# Minibinder design against the eIF4G MI domain

The target was the MI domain of eukaryotic translation initiation factor 4 gamma from Dictyostelium discoideum.

Target sequence: AVSTSITDSINEFLELKDEEEFMECVKSYVPSTDLYPHVISQLISTACSKQKDEPLIKKLIFASVFDKKLFTTAQFKSGYELFISSLPDLFEDRPSAFKSVASVFYSFVLNQEGLITITQFANA

Starting binder sequence: EVEVIEEEVVELENGVFRRTRYRLSNGRVATKYSYEADNGFSLVIEVIDDAELLEAYAEALERIIEAAEKSEKAKEYAEDARFFLEELRR

The predicted pose of the binder on its target:
Amino acid sequence: AVSTSITDSINEFLELKDEEEFMECVKSYVPSTDLYPHVISQLISTACSKQKDEPLIKKLIFASVFDKKLFTTAQFKSGYELFISSLPDLFEDRPSAFKSVASVFYSFVLNQEGLITITQFANA
Amino acid sequence: EVEVIEEEVVELENGVFRRTRYRLSNGRVATKYSYEADNGFSLVIEVIDDAELLEAYAEALERIIEAAEKSEKAKEYAEDARFFLEELRR
């Protein structure tokens, strides 16, 4: 139920492009901030499967972490780790997804303002 | 993208790795790294010369490679990507 609500909220955001409304939906549908890493993991997953929408999703993640502070950087790191942990199953189901995942991570890492911070925390 | 400074081509067993350094019109130097496998698989990145950014990407790519190595169906992609990773770190 929560995962379905997260997916629906992401799809609504991709259509309406309303960052504030997405953040309100997360606050409304996700009952604990301990689950915020799962929201982040689903955003990354969606960026990998809908590559045309990746720039919009990246902008939303950065706004949510650095501008509006809905997510902490620790929650983003946890969501990143959750997504990584899901990759063996993803690759077994869809081996060709490898290129899309590598491309998204290249894009995320080389956006210096956001990903430098994530990399610094990952190495700490 | 104005002037190529240097280019290295490394022929590997299953593909070709390229490293091209070039001077951008604003004077900064960037490097393009690419691997093109014989079967059509490829990876390409372009990075302003910055060792910390390159290592950050390499660490992220390694995590993805390790995940693919656990999949029987994705091992070939992991093998190709690991050749690319090794050349990035040399």

All structures and outcomes here were computed predictions, not laboratory measurements.

## Helix 1 and strand 4

Trial 1 made A68W in binder helix 1, where the alanine sat against target F91 and F98. The predicted interface was far less stable than the starting design's. No reliable binding pose emerged, probably because tryptophan could not fit a space suited to a methyl group.

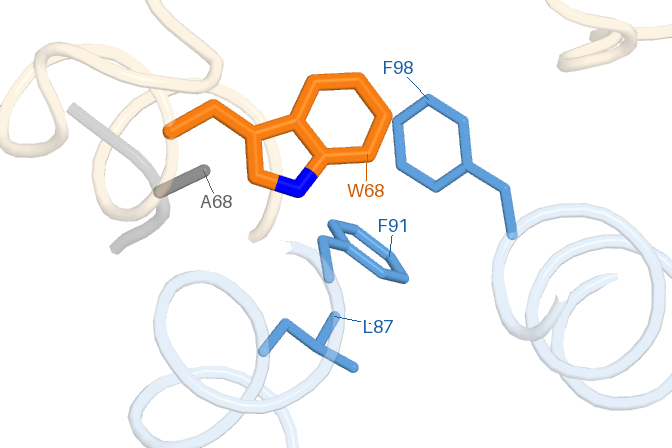
A68W near target L87, F91 and F98 (blue), with the old binder laid onto the new pose, the old side chain gray and the new one orange. Throughout, dashed lines are the polar contacts of just the one model drawn; only those that persist from model to model count as bonds in the text.

Trial 2 made I45A in strand 4, shortening a side chain that rested on target Y106. Predicted binding was about on par with the parent, the best design so far. Alanine still touched Y106, suggesting that isoleucine's bulk was dispensable. Like every tie, this one was not carried forward.

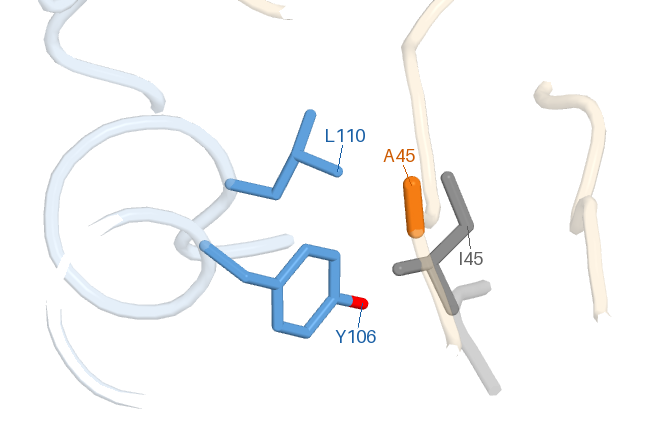
I45A with target Y106 and L110.

Trial 3, I45V/Y77E, changed the same Y106 contact and a helix 2 tyrosine lying against target P95, S96 and F98. Calculations indicated that the pair disfavored complex formation. In a shifted pose, binder V45 reached target Y106 and L110, while binder E77 kept only F98. Replacing a ring with a charge beside that nonpolar patch may have been the cost.

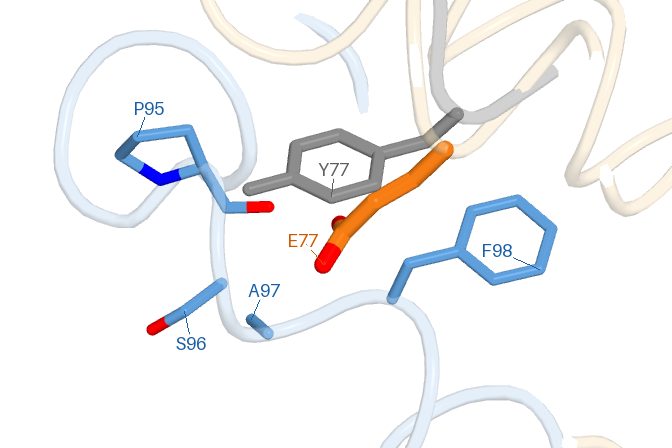
Y77E with target P95, S96, A97 and F98.

Trial 4 made I45L/E46F/A56E/K73E. Binder I45 had touched target Y106, which also hydrogen-bonded to the binder's E46 backbone; A56 had grazed target V109, and K73 had met target E92 and P95. The variant was predicted to bind less tightly than the parent. The pose moved, L45 had no steady partner, F46 met target A122, and E73 kept only P95. Binder E56 lay near target E113, so charge repulsion may have contributed.

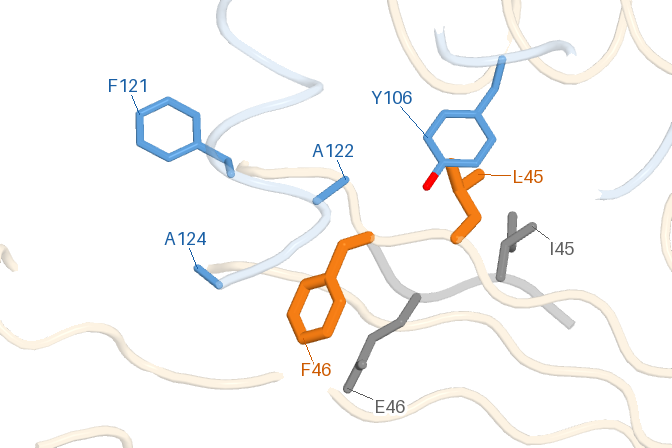
E46F and I45L with target Y106, F121, A122 and A124.

## Helix 2 and target E92 to F98

Trial 5 made K73R/Y77Q in helix 2, where the lysine had contacted target E92 and P95, and the tyrosine target P95, S96 and F98. The modelled interface was more stable, and this variant became the parent. Binder R73 hydrogen-bonded to the target backbone at E92 and D93, and Q77 did so at P95 while still touching F98. Both side chains are good donors and probably suited the backbone carbonyls here, though neither mutation was tested alone.

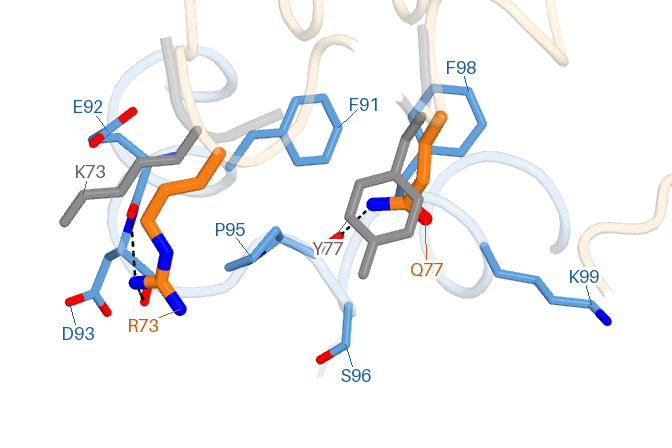
K73R and Y77Q with target F91, E92, D93, P95, S96, F98 and K99.

## Strand 4 and the adjoining loop

Trial 6 tested I45V alone, trimming the contact with target Y106 by one carbon. Expected binding was about equal to the parent's. Valine stayed against Y106, again suggesting that a smaller nonpolar residue sufficed.

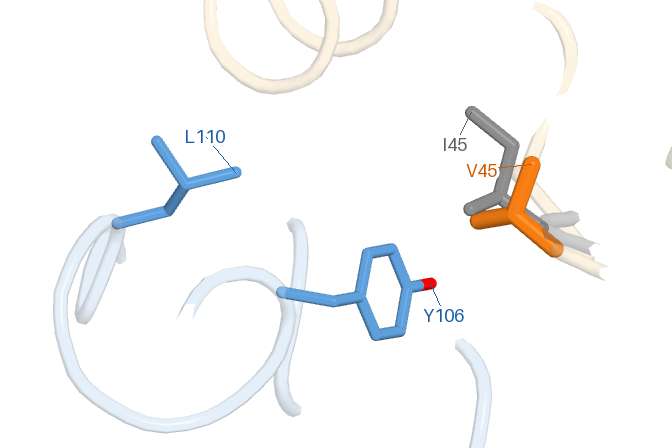
I45V with target Y106 and L110.

Trial 7 made V47L in strand 4, where valine had leaned on target L110. Calculations indicated that the mutation favored complex formation, and it was carried forward. Leucine contacted target Y106 instead. Binder Y57 also gained target V109, A60 gained target F105, and the S42 backbone hydrogen-bonded to target K99. Leucine's longer reach may have seated both strand and helix better.

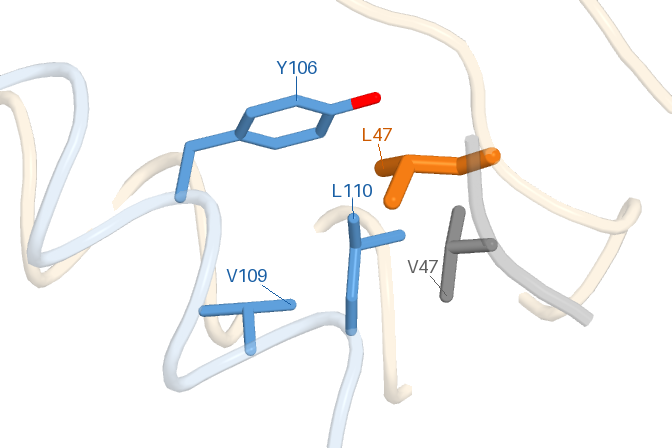
V47L with target Y106, V109 and L110.

Trial 8 made D49E at a loop position with no lasting target contact. The modelled complex was less tightly bound than the parent's. Glutamate found no partner either, and the contacts just gained by binder S42, Y57 and A60 disappeared as others formed at target I118, F121 and A122. No direct contact explained the result.

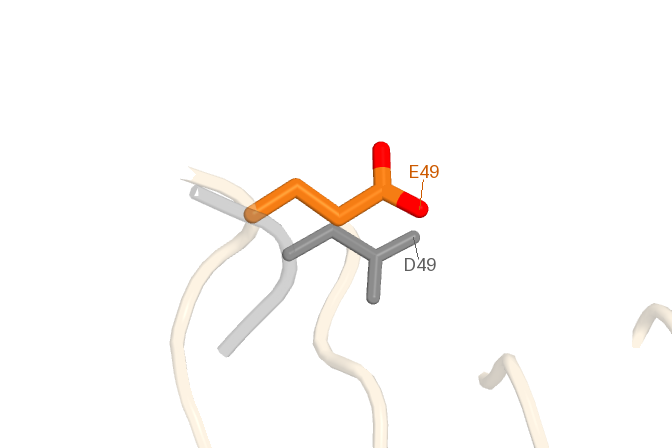
D49E, with no target residue close enough to be drawn.

## Target P88 to P95 and the strand 4 edge

Trial 9 made I45M/S71F. Binder I45 had touched target Y106, while loop residue S71 had nestled against target F91 and hydrogen-bonded to E92. The predicted interface was much less stable, with no dependable pose. Phenylalanine's bulk and missing hydroxyl were plausible causes, but methionine could not be excluded.

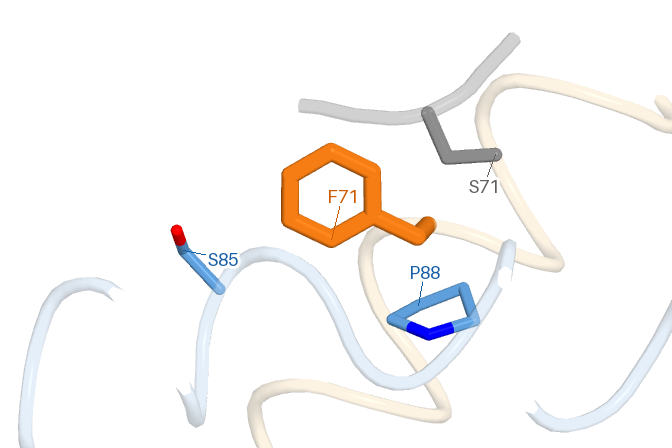
S71F with target S85 and P88, with the old binder laid onto the new pose.

Trial 10 made I45G/L47I/A58E/R73K. Binder I45 and L47 had shared target Y106, A58 had no regular partner, and R73 had bonded to the target backbone at E92 and D93. Predicted binding was far weaker than the parent's. G45 only brushed Y106, I47 moved to target V109, and K73 lost arginine's hydrogen bonds. Weakening two regions at once probably accounted for the large drop.

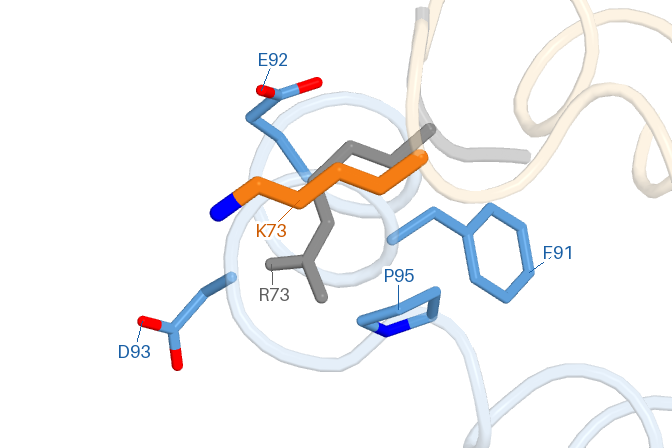
R73K with target F91, E92, D93 and P95.

Trial 11 made K70E in helix 1, reversing the charge of a residue lying against target P88. Calculations indicated a roughly neutral effect on complex formation. Glutamate kept the contact, which probably depended on the side chain's carbon atoms more than its charge.

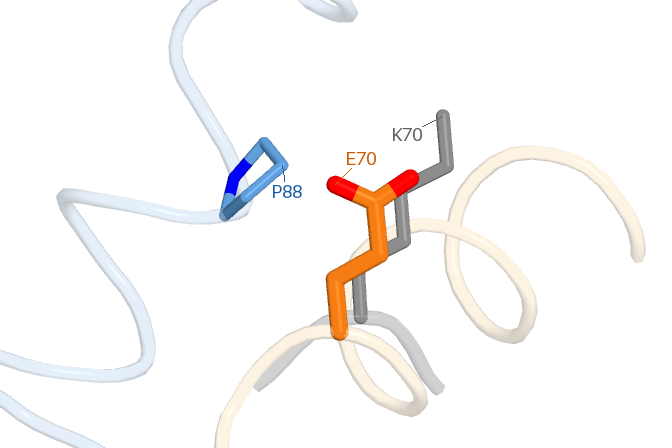
K70E with target P88.

Trial 12 made E46L/L53N/R73K/Q77L. The binder's E46 backbone had bonded to target Y106, L53 had touched target V109, and R73 and Q77 had bonded to the target backbone at E92, D93 and P95. The variant was expected to bind less tightly than the parent. L46 kept its backbone bond and added target I116 and F121, but N53 only skimmed target V109 and N111. K73 and L77 made no hydrogen bonds to the target, a loss the added nonpolar contacts apparently did not offset.

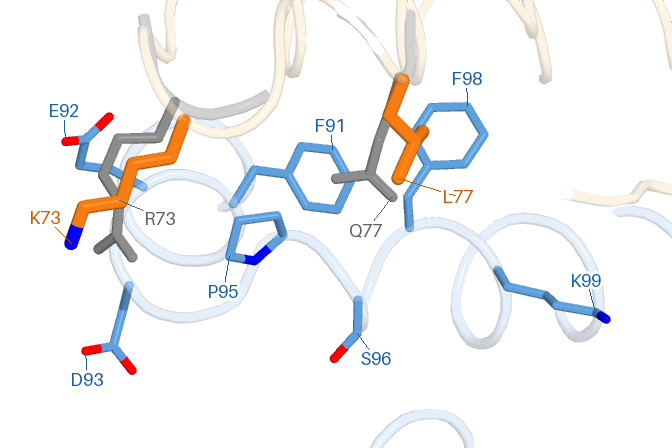
R73K and Q77L with target F91, E92, D93, P95, S96, F98 and K99.

## Helix 1 and the surface around target F105

Trial 13 made I45A/A60I, shrinking a strand residue beside target Y106 and enlarging a helix 1 residue beside target F105. The modelled interface was about as stable as before. A45 retained Y106 and I60 touched target F105 and I116, while binder Q77 lost target F98. Position 60 seemed to have room for a larger nonpolar group.

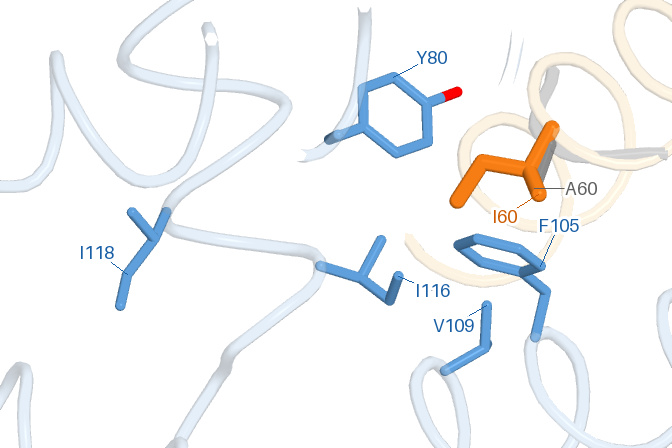
A60I with target Y80, F105, V109, I116 and I118.

Trial 14 made K32E/Y57L/A60S/A67E. Binder K32 had no stable contact, whereas Y57 had met target Y106 and V109, A60 target F105, and A67 target L87, P88 and F91. Computed binding was much weaker than the parent's. The binder shifted, with L57 adding target L110 and I118, S60 hydrogen-bonding to target Y80, and E67 keeping only F91. A charge in A67's nonpolar niche was one likely cause.

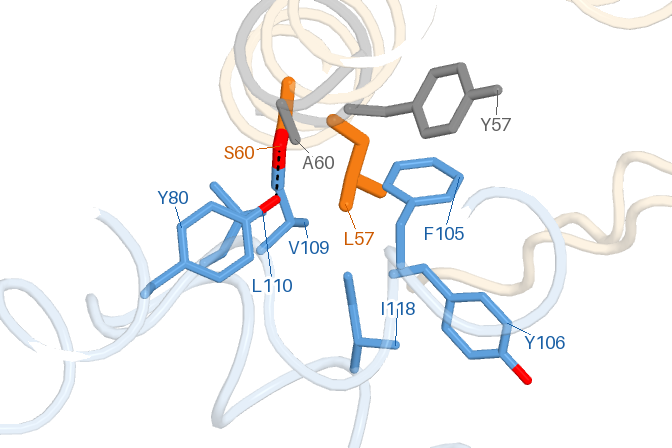
Y57L and A60S with target Y80, F105, Y106, V109, L110 and I118.

Trial 15 made R28K/A60S/R73K/Q77L. Binder R28, in strand 3, had formed a salt bridge with target E113, A60 had touched target F105, and R73 and Q77 had bonded to the target backbone. Calculations indicated that the set disfavored complex formation. S60 still met F105, but the salt bridge and the bonds to the target backbone at E92, D93 and P95 were gone. These polar losses probably contributed.

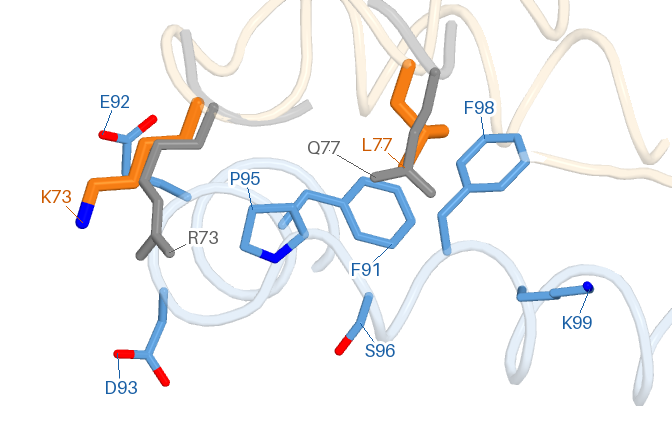
R73K and Q77L with target F91, E92, D93, P95, S96, F98 and K99.

Trial 16 made R28H/L53N/I64Y/Q77F. Binder I64 had sat among target F91, F98, V101, A102 and F105; R28 had paired with target E113, L53 with target V109, and Q77 with target P95 and F98. The predicted interface was far less stable. In an altered pose, H28 lost the salt bridge, F77 lost the hydrogen bond to P95, and Y64 left F105, although Y64 and N53 made new hydrogen bonds. Tyrosine may have been too large or polar for this hydrophobic cluster.

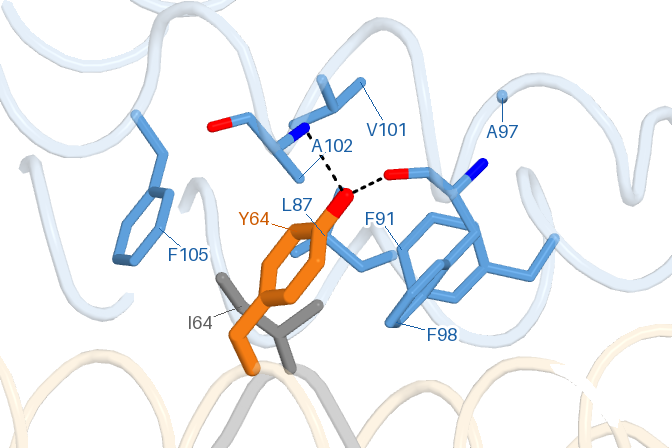
I64Y with target L87, F91, A97, F98, V101, A102 and F105.

Trial 17 made E1G/I48P/A58M/A60I. Of these binder residues, only A60 had a persistent contact, with target F105. The variant was predicted to bind slightly more tightly and became the parent. I60 stayed on F105, P48 in strand 4 grazed target L110, and G1 and M58 had no steady partners. Fuller coverage of F105 was possible, but the contacts did not clearly explain the gain, and A60I was never tested alone.

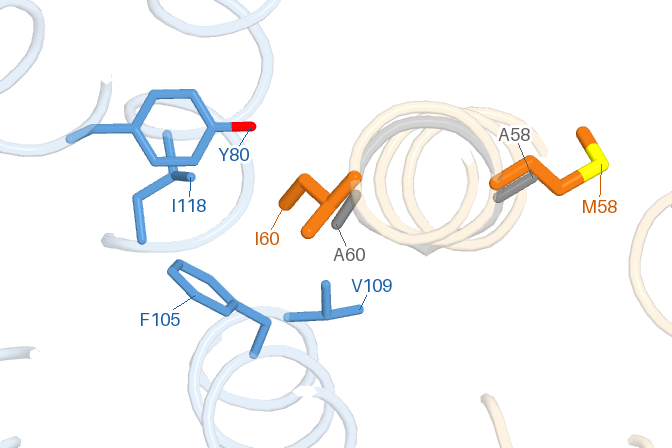
A60I and A58M with target Y80, F105, V109 and I118.

## The rim around target F91 and F98

Trial 18 made N26D/I45A/S71A/A81G. Binder loop residue N26 had no consistent contact, while I45 had touched target Y106, S71 target F91 and E92, and A81 target F98. Predicted binding was far weaker than the parent's, and the binder could not be placed reliably. Since earlier parents had tolerated I45A, likelier causes were the loss of serine's hydroxyl or glycine loosening helix 2.

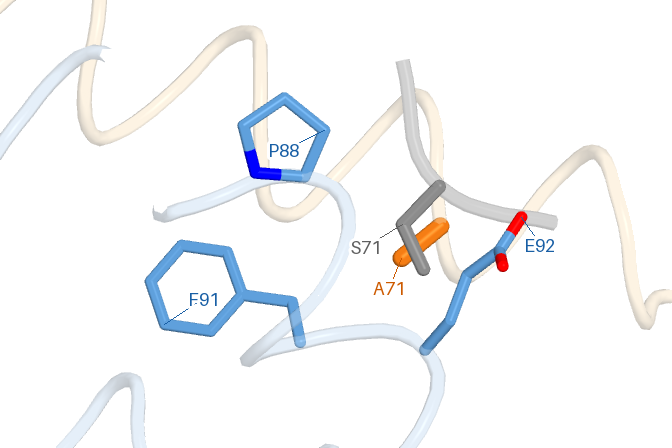
S71A with target P88, F91 and E92.

Trial 19 made F41W/R63F. Binder F41 in strand 4 had rested on target F98, and R63 in helix 1 had touched target I84 and formed a salt bridge with target E81. Calculations indicated that the pair strongly disfavored complex formation. The pose changed, with W41 against target F98 and K99, F63 against target I84 and F121, and I60 no longer on target F105. The lost salt bridge, the added bulk or both may have displaced the binder.

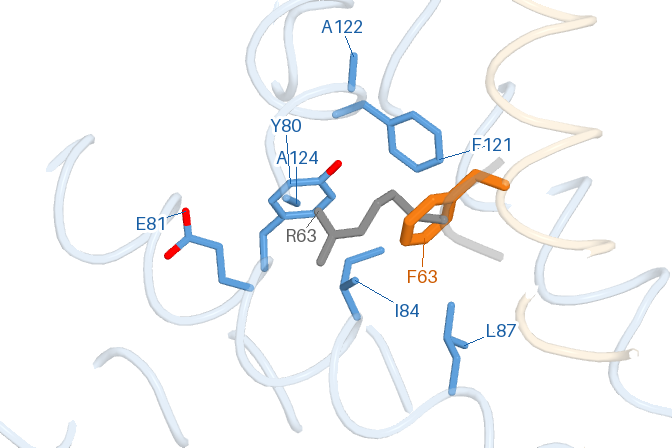
R63F with target Y80, E81, I84, L87, F121, A122 and A124.

## The whole interface

The best design came from trial 17 and carried E1G/V47L/I48P/A58M/A60I/K73R/Y77Q. It was predicted to bind far better than the starting design, with a confidently modelled interface.

Final binder sequence: GVEVIEEEVVELENGVFRRTRYRLSNGRVATKYSYEADNGFSLVIELPDDAELLEAYMEILERIIEAAEKSERAKEQAEDARFFLEELRR

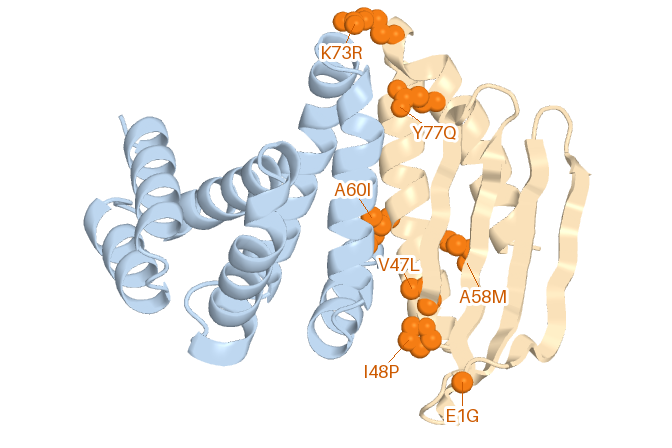
The final complex, with the target pale blue, the binder pale orange and the side chains that differ from the start as orange spheres.

The predictions favored a nonpolar helix 1 face against target F91, F98 and F105, with binder I64 at its center, small alanines at 67 and 68, and alanine or isoleucine at 60. Binder F41, I65 and A81 also surrounded F98. At target Y106, they favored leucine over valine at binder 47, alongside Y57, while position 45 accepted isoleucine, valine or alanine.

Around this core, they favored well-placed polar side chains: binder S71, R73 and Q77 hydrogen-bonding to target E92, D93 and P95, and binder R63 opposite target E81.

Among single mutations, the predictions argued against A68W and, less explicably, D49E. Combined mutations, where blame was less certain, suggested avoiding tyrosine at binder 64, acidic residues at 56, 67 or 77, glycine at 45 or 81, and replacements that removed the salt bridge at 63 or the hydrogen bonds at 71, 73 and 77.